Target, an ADP-ribosylation factor from a flowering plant: MGLTFTKLFSRLFAKKEMRILMVGLDAAGKTTILYKLKLGEIVTTIPTIGFNVETVEYKNISFTVWDVGGQDKIRPLWRHYFQNTQGLIFVVDSNDRDRIIEARDELHRMLNEDELRDAVLLVFANKQDLPNAMNAAEITDKLGLHSLRQRHWYIQSTCATSGEGLYEGLDWLSSNIVSKMDLNT

Starting design, a 68-residue minibinder: SEKEALMRAKLRELEEYQLTELKKTMREVREQNPDISKEEFMEIRLETMRSLMKNATMMYRQFLFDLQ

Two binder helices lie across a site that includes the target's Lys16 to Arg19, its loop from Ile46 to Ile49, and a helical stretch bearing Lys73, Pro76, Leu77, Arg79, His80 and Tyr81. All structures and binding effects here come from computation, not experiment. Each round mutates the best binder so far, called the template.

Q: What do K54E and Q62M, both in helix 2, do to the starting design?

A: The variant is a poorer predicted binder and is set aside. In the template, Lys54 forms a salt bridge with target Glu57, and Gln62 hydrogen-bonds to the backbone of target Glu17. The variant cannot be placed reliably, so its contacts are unknown, though Glu54 might repel Glu57 and methionine lacks glutamine's amide.

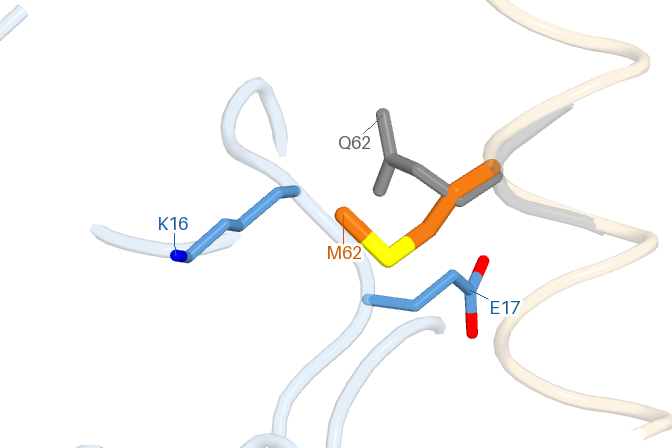
Q62M by target Lys16 and Glu17, overlaid on the earlier pose, with the old side chain gray, the new one orange and target residues blue. Dashes in these pictures mark polar contacts in a single prediction; some don't hold up in repeat predictions, and the text doesn't count them.

Q: How does K24Q in helix 1 fare alongside F65R in helix 2?

A: Computed binding goes up, and this becomes the template. Gln24 removes a positive charge near target Arg79. Where Phe65 only grazed target Ala14, Arg65 forms a salt bridge with target Glu17 and hydrogen-bonds to the backbone of Phe13 and Lys15. Binder Arg61 also gains a salt bridge to target Glu57. Both mutations plausibly improve the charge match, but their shares cannot be separated.

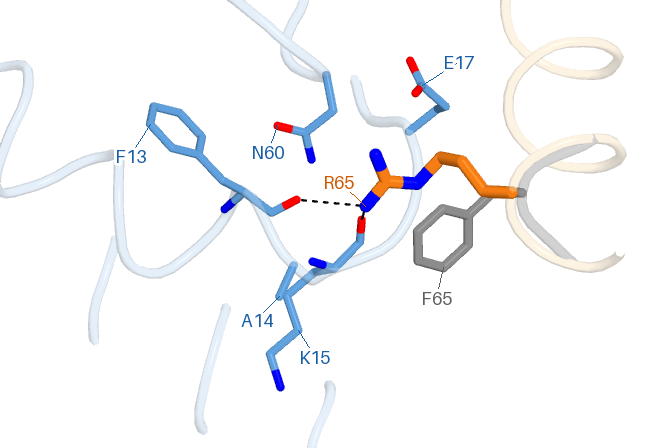
F65R with target Phe13, Ala14, Lys15, Glu17 and Asn60.

Q: What follows from E21N with Q62R?

A: The modelled interface deteriorates sharply, and the template stays. Binder Glu21 pairs with target Arg79, a salt bridge neutral asparagine cannot make. Arg62 could bring a positive charge near target Lys16, but without a dependable pose this is conjecture.

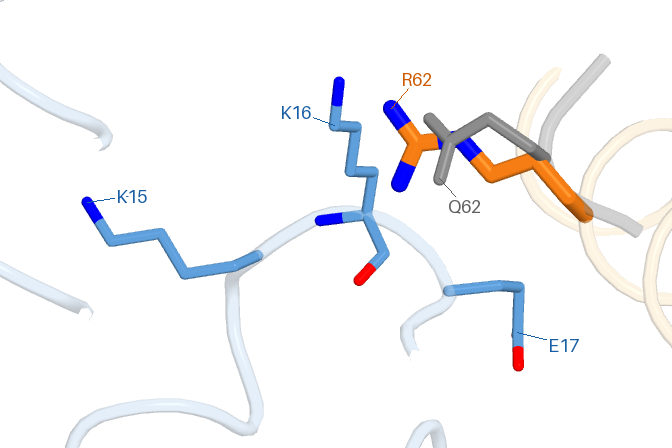
Q62R with target Lys15, Lys16 and Glu17.

Q: What is the effect of Y17S and R61Y?

A: They are expected to reduce affinity greatly and are dropped. Binder Tyr17 only brushes target Gln83, whereas Arg61 forms salt bridges with target Glu17 and Glu57. Losing that charge is a plausible cause, though the variant's placement is uncertain and neither mutation is tested alone.

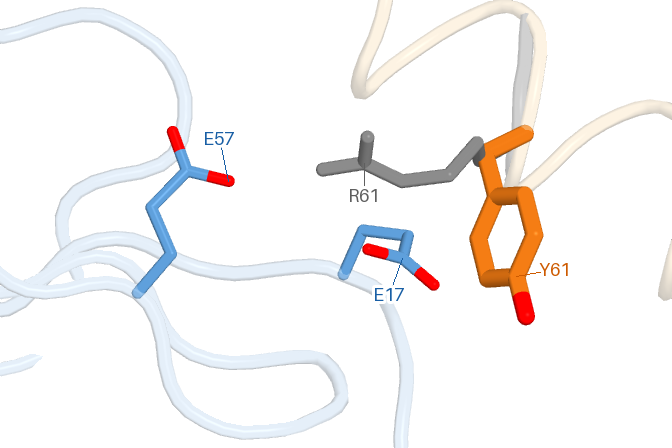
R61Y by target Glu17 and Glu57, overlaid on the earlier pose.

Q: How do E21T and E43L compare with the template?

A: The pair is computed to be unfavorable and is not kept. Thr21 gives up the salt bridge to target Arg79 and hardly reaches His80. Glu43 lay along target Pro47, Thr48 and Ile49, but Leu43 meets only Ile49. Binder Thr25 also loses its hold on target Leu77 and Arg79, so both helices shed contacts.

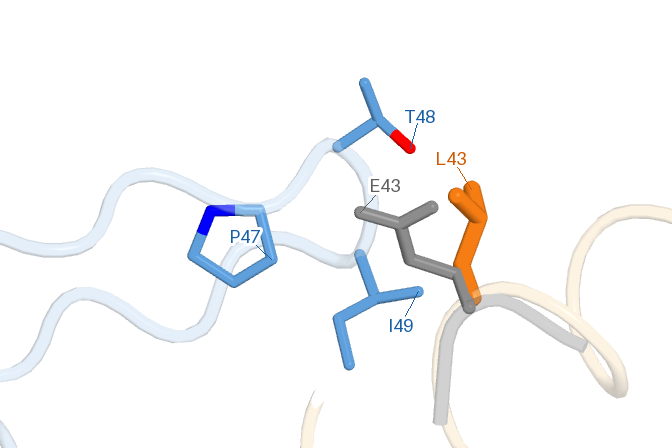
E43L with target Pro47, Thr48 and Ile49.

Q: What does K54V do on its own?

A: It gives a better predicted binder and joins the template. Val54 surrenders the salt bridge with target Glu57 and has only glancing contact with Arg19, Glu57 and Ser62. Elsewhere, binder Glu47 gains a hydrogen bond to target Thr45. The contacts do not clearly explain the gain, but that salt bridge appears dispensable.

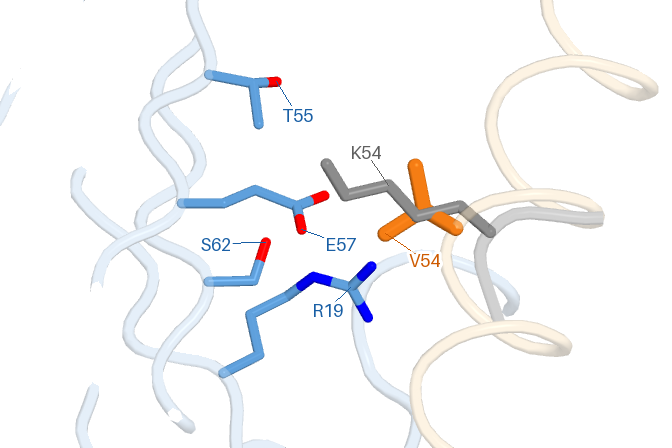
K54V with target Arg19, Thr55, Glu57 and Ser62.

Q: What happens with M7K and S51I?

A: The modelled interface improves greatly, and both are carried forward. Position 7 has no lasting target contact as either residue. Ser51 touched target Tyr81, while Ile51 rests against both His80 and Tyr81, and binder Ile44 now reaches target Leu77. A larger nonpolar side chain covering these rings is the likely explanation, although S51I is not tested alone.

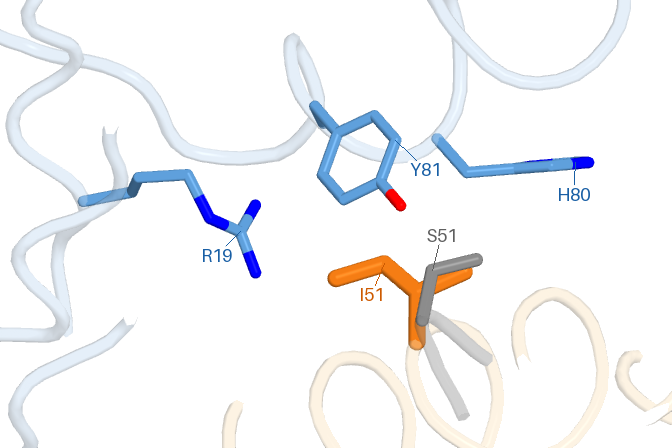
S51I with target Arg19, His80 and Tyr81.

Q: How does the binder respond to I44D with E47H?

A: Computed binding goes down, so the template stands. His47 keeps Glu47's contacts with target Leu77 and Tyr81 and adds Thr48 and Phe51. However, Asp44 retains only Leu77 of the three target residues Ile44 touched, losing Ile49 and Lys73, and binder Glu43 loses its hydrogen bonds to target Thr48. Placing a charge in a largely nonpolar patch may outweigh anything histidine adds.

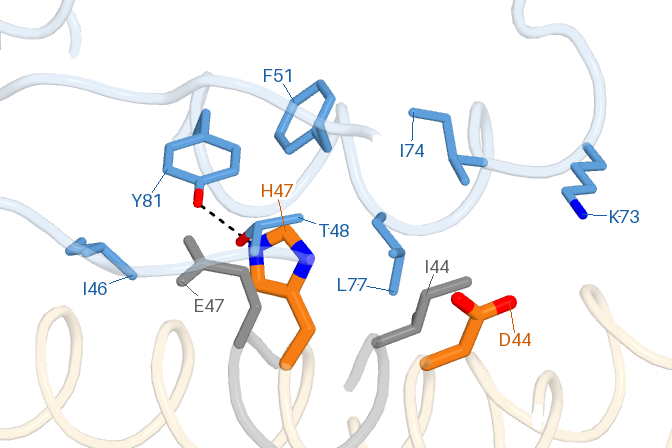
E47H and I44D with target Ile46, Thr48, Phe51, Lys73, Ile74, Leu77 and Tyr81.

Q: What about L11K, in helix 1?

A: Predicted binding is essentially unchanged, and Leu11 stays. Neither side chain makes steady contact with the target, which fits the neutral result.

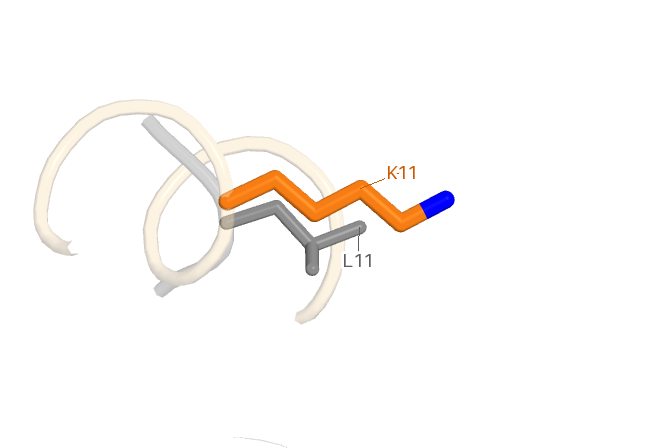
L11K, with no target residue near enough to draw.

Q: What comes of L52Y and R61K?

A: This is a much poorer predicted binder and is discarded. Tyr52 adds a hydrogen bond to target His80, which Leu52 simply leaned against. Lys61 still touches target Glu17 but loses the salt bridge, suggesting that lysine's shorter reach matters despite its matching charge. Binder Glu21 also loses its pairing with target Arg79, so either mutation could be responsible.

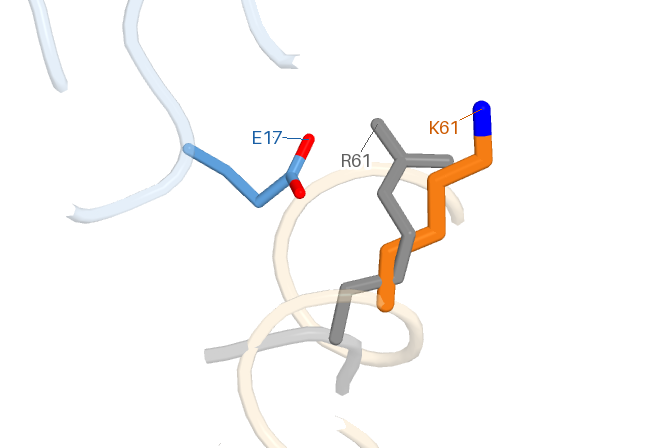
R61K with target Glu17.

Q: Where do N55I and Q62F lead?

A: They are computed to be strongly unfavorable, and neither is adopted. Asn55 hydrogen-bonds to target Arg19 and the backbone of His80, while Ile55 offers only nonpolar contact with His80. Phe62 stays against target Glu17 but loses Gln62's backbone hydrogen bond and its contact with Lys16. These polar partners probably need side chains able to hydrogen-bond.

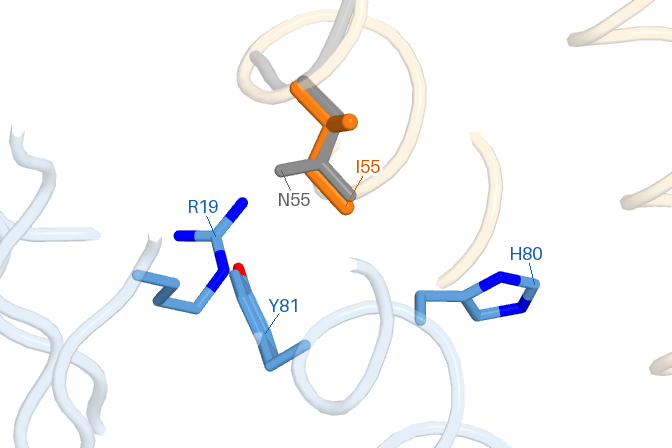
N55I with target Arg19, His80 and Tyr81, the old binder overlaid on the new pose.

Q: What is the result of N55A with R65K?

A: Computed binding falls steeply, and the template is retained. Ala55 loses both of Asn55's hydrogen bonds and scarcely meets target Arg19 or His80. Lys65 preserves the salt bridge with target Glu17, but not the bonds Arg65 makes to the backbone of Ala14 and Lys15. Arginine's branched tip can serve several partners at once, so charge alone may be insufficient.

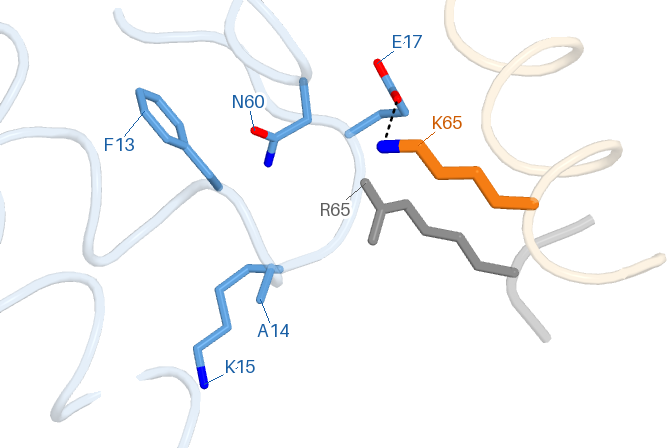
R65K with target Phe13, Ala14, Lys15, Glu17 and Asn60.

Q: What changes with E28R and I44L?

A: Predicted affinity stays about level, and the template is not replaced. Leu44 touches target Ile49, Lys73 and Leu77, just as Ile44 does. Arg28 turns a salt bridge with target Arg79 into a meeting of like charges, and binder Thr25 loses its hydrogen bond to Arg79. The contacts do not explain why this costs so little.

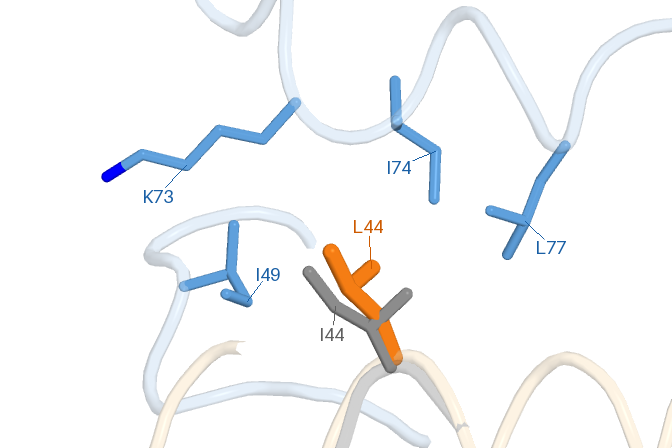
I44L with target Ile49, Lys73, Ile74 and Leu77.

Q: How does E21T fare alone?

A: It is expected to reduce affinity, so Glu21 remains. As before, threonine loses the salt bridge to target Arg79 and most contact with His80, and binder Thr25 loses its bond to Arg79. This isolates position 21 and suggests that a long, acidic side chain suits it.

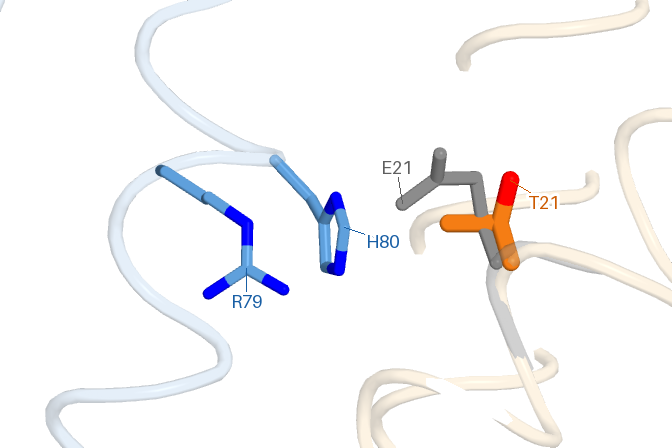
E21T with target Arg79 and His80.

Q: What do E40L and R50Y do in helix 2?

A: The modelled interface deteriorates, and both are left behind. Leu40 keeps Glu40's contact with target Ile49 and Lys73 but cannot form its salt bridge to Lys73. Arg50 and Tyr50 both only skim the target, so the lost charge pair is the likelier cause.

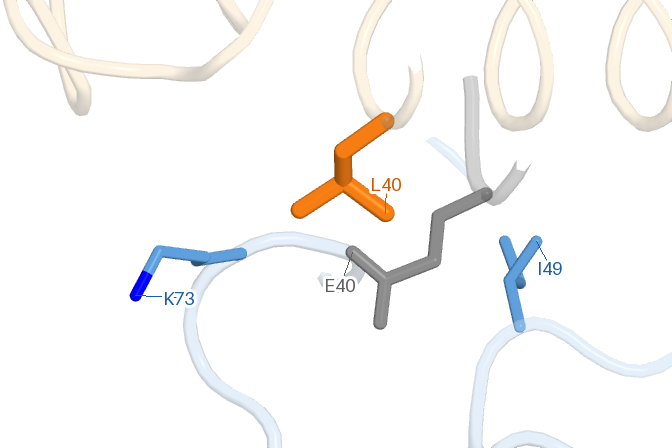
E40L with target Ile49 and Lys73.

Q: How do T25V and Q62W turn out?

A: The variant is a poorer predicted binder and is not kept. Valine resembles threonine in shape but has no hydroxyl, and position 25 loses its hydrogen bonds to target Arg79 and His80 and its contact with Leu77. Trp62 preserves Gln62's contacts and adds target Asn84, yet binder Arg61 loses its salt bridge to target Glu17. Either mutation may contribute.

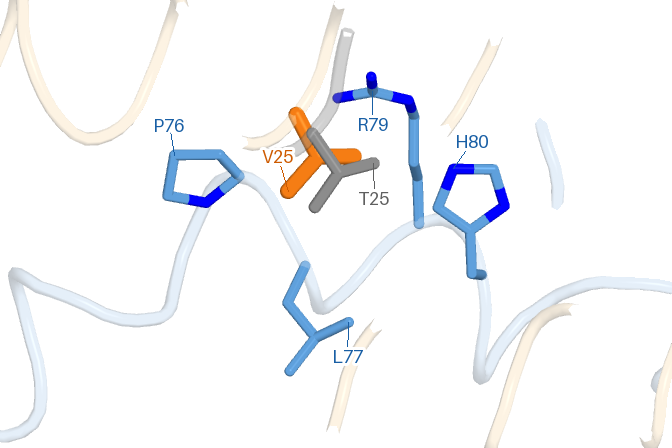
T25V with target Pro76, Leu77, Arg79 and His80.

The best design carries M7K, K24Q, S51I, K54V and F65R. It is a far better predicted binder than the start, with a confidently modelled interface.

Final design: SEKEALKRAKLRELEEYQLTELKQTMREVREQNPDISKEEFMEIRLETMRILMVNATMMYRQFLRDLQ

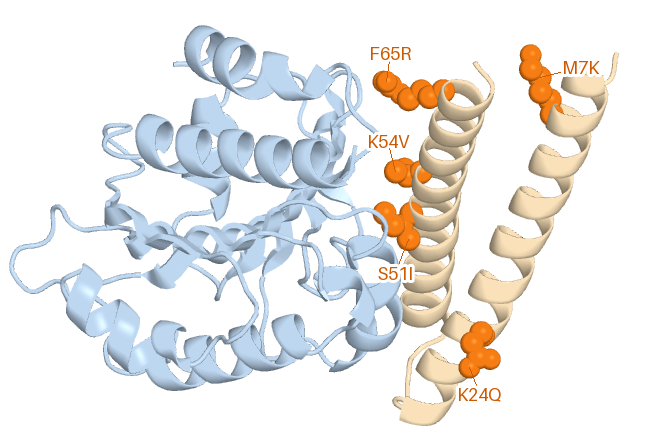
The final complex, with the target pale blue, the binder pale orange and mutated side chains as orange spheres.

The predictions favor a nonpolar center flanked by well-matched polar groups, though most evidence comes from paired mutations. The center uses Ile51 against target His80 and Tyr81, and isoleucine or leucine at binder position 44 against target Ile49, Lys73 and Leu77. Around it, acidic Glu21 and Glu40 meet target Arg79 and Lys73, and Thr25 hydrogen-bonds to target Arg79 and His80. Further along helix 2, Asn55 bonds to target Arg19 and His80, while Arg61, Gln62 and Arg65 engage target Glu17 and the neighboring backbone. Binder position 54 does better with valine than lysine, and neutral Gln24 avoids a like charge beside target Arg79.

The same predictions argue against shortening and neutralizing Glu21, putting a charge at position 44, stripping the polar groups from positions 25, 40, 55 and 62, or treating lysine as a substitute for arginine at 61 and 65.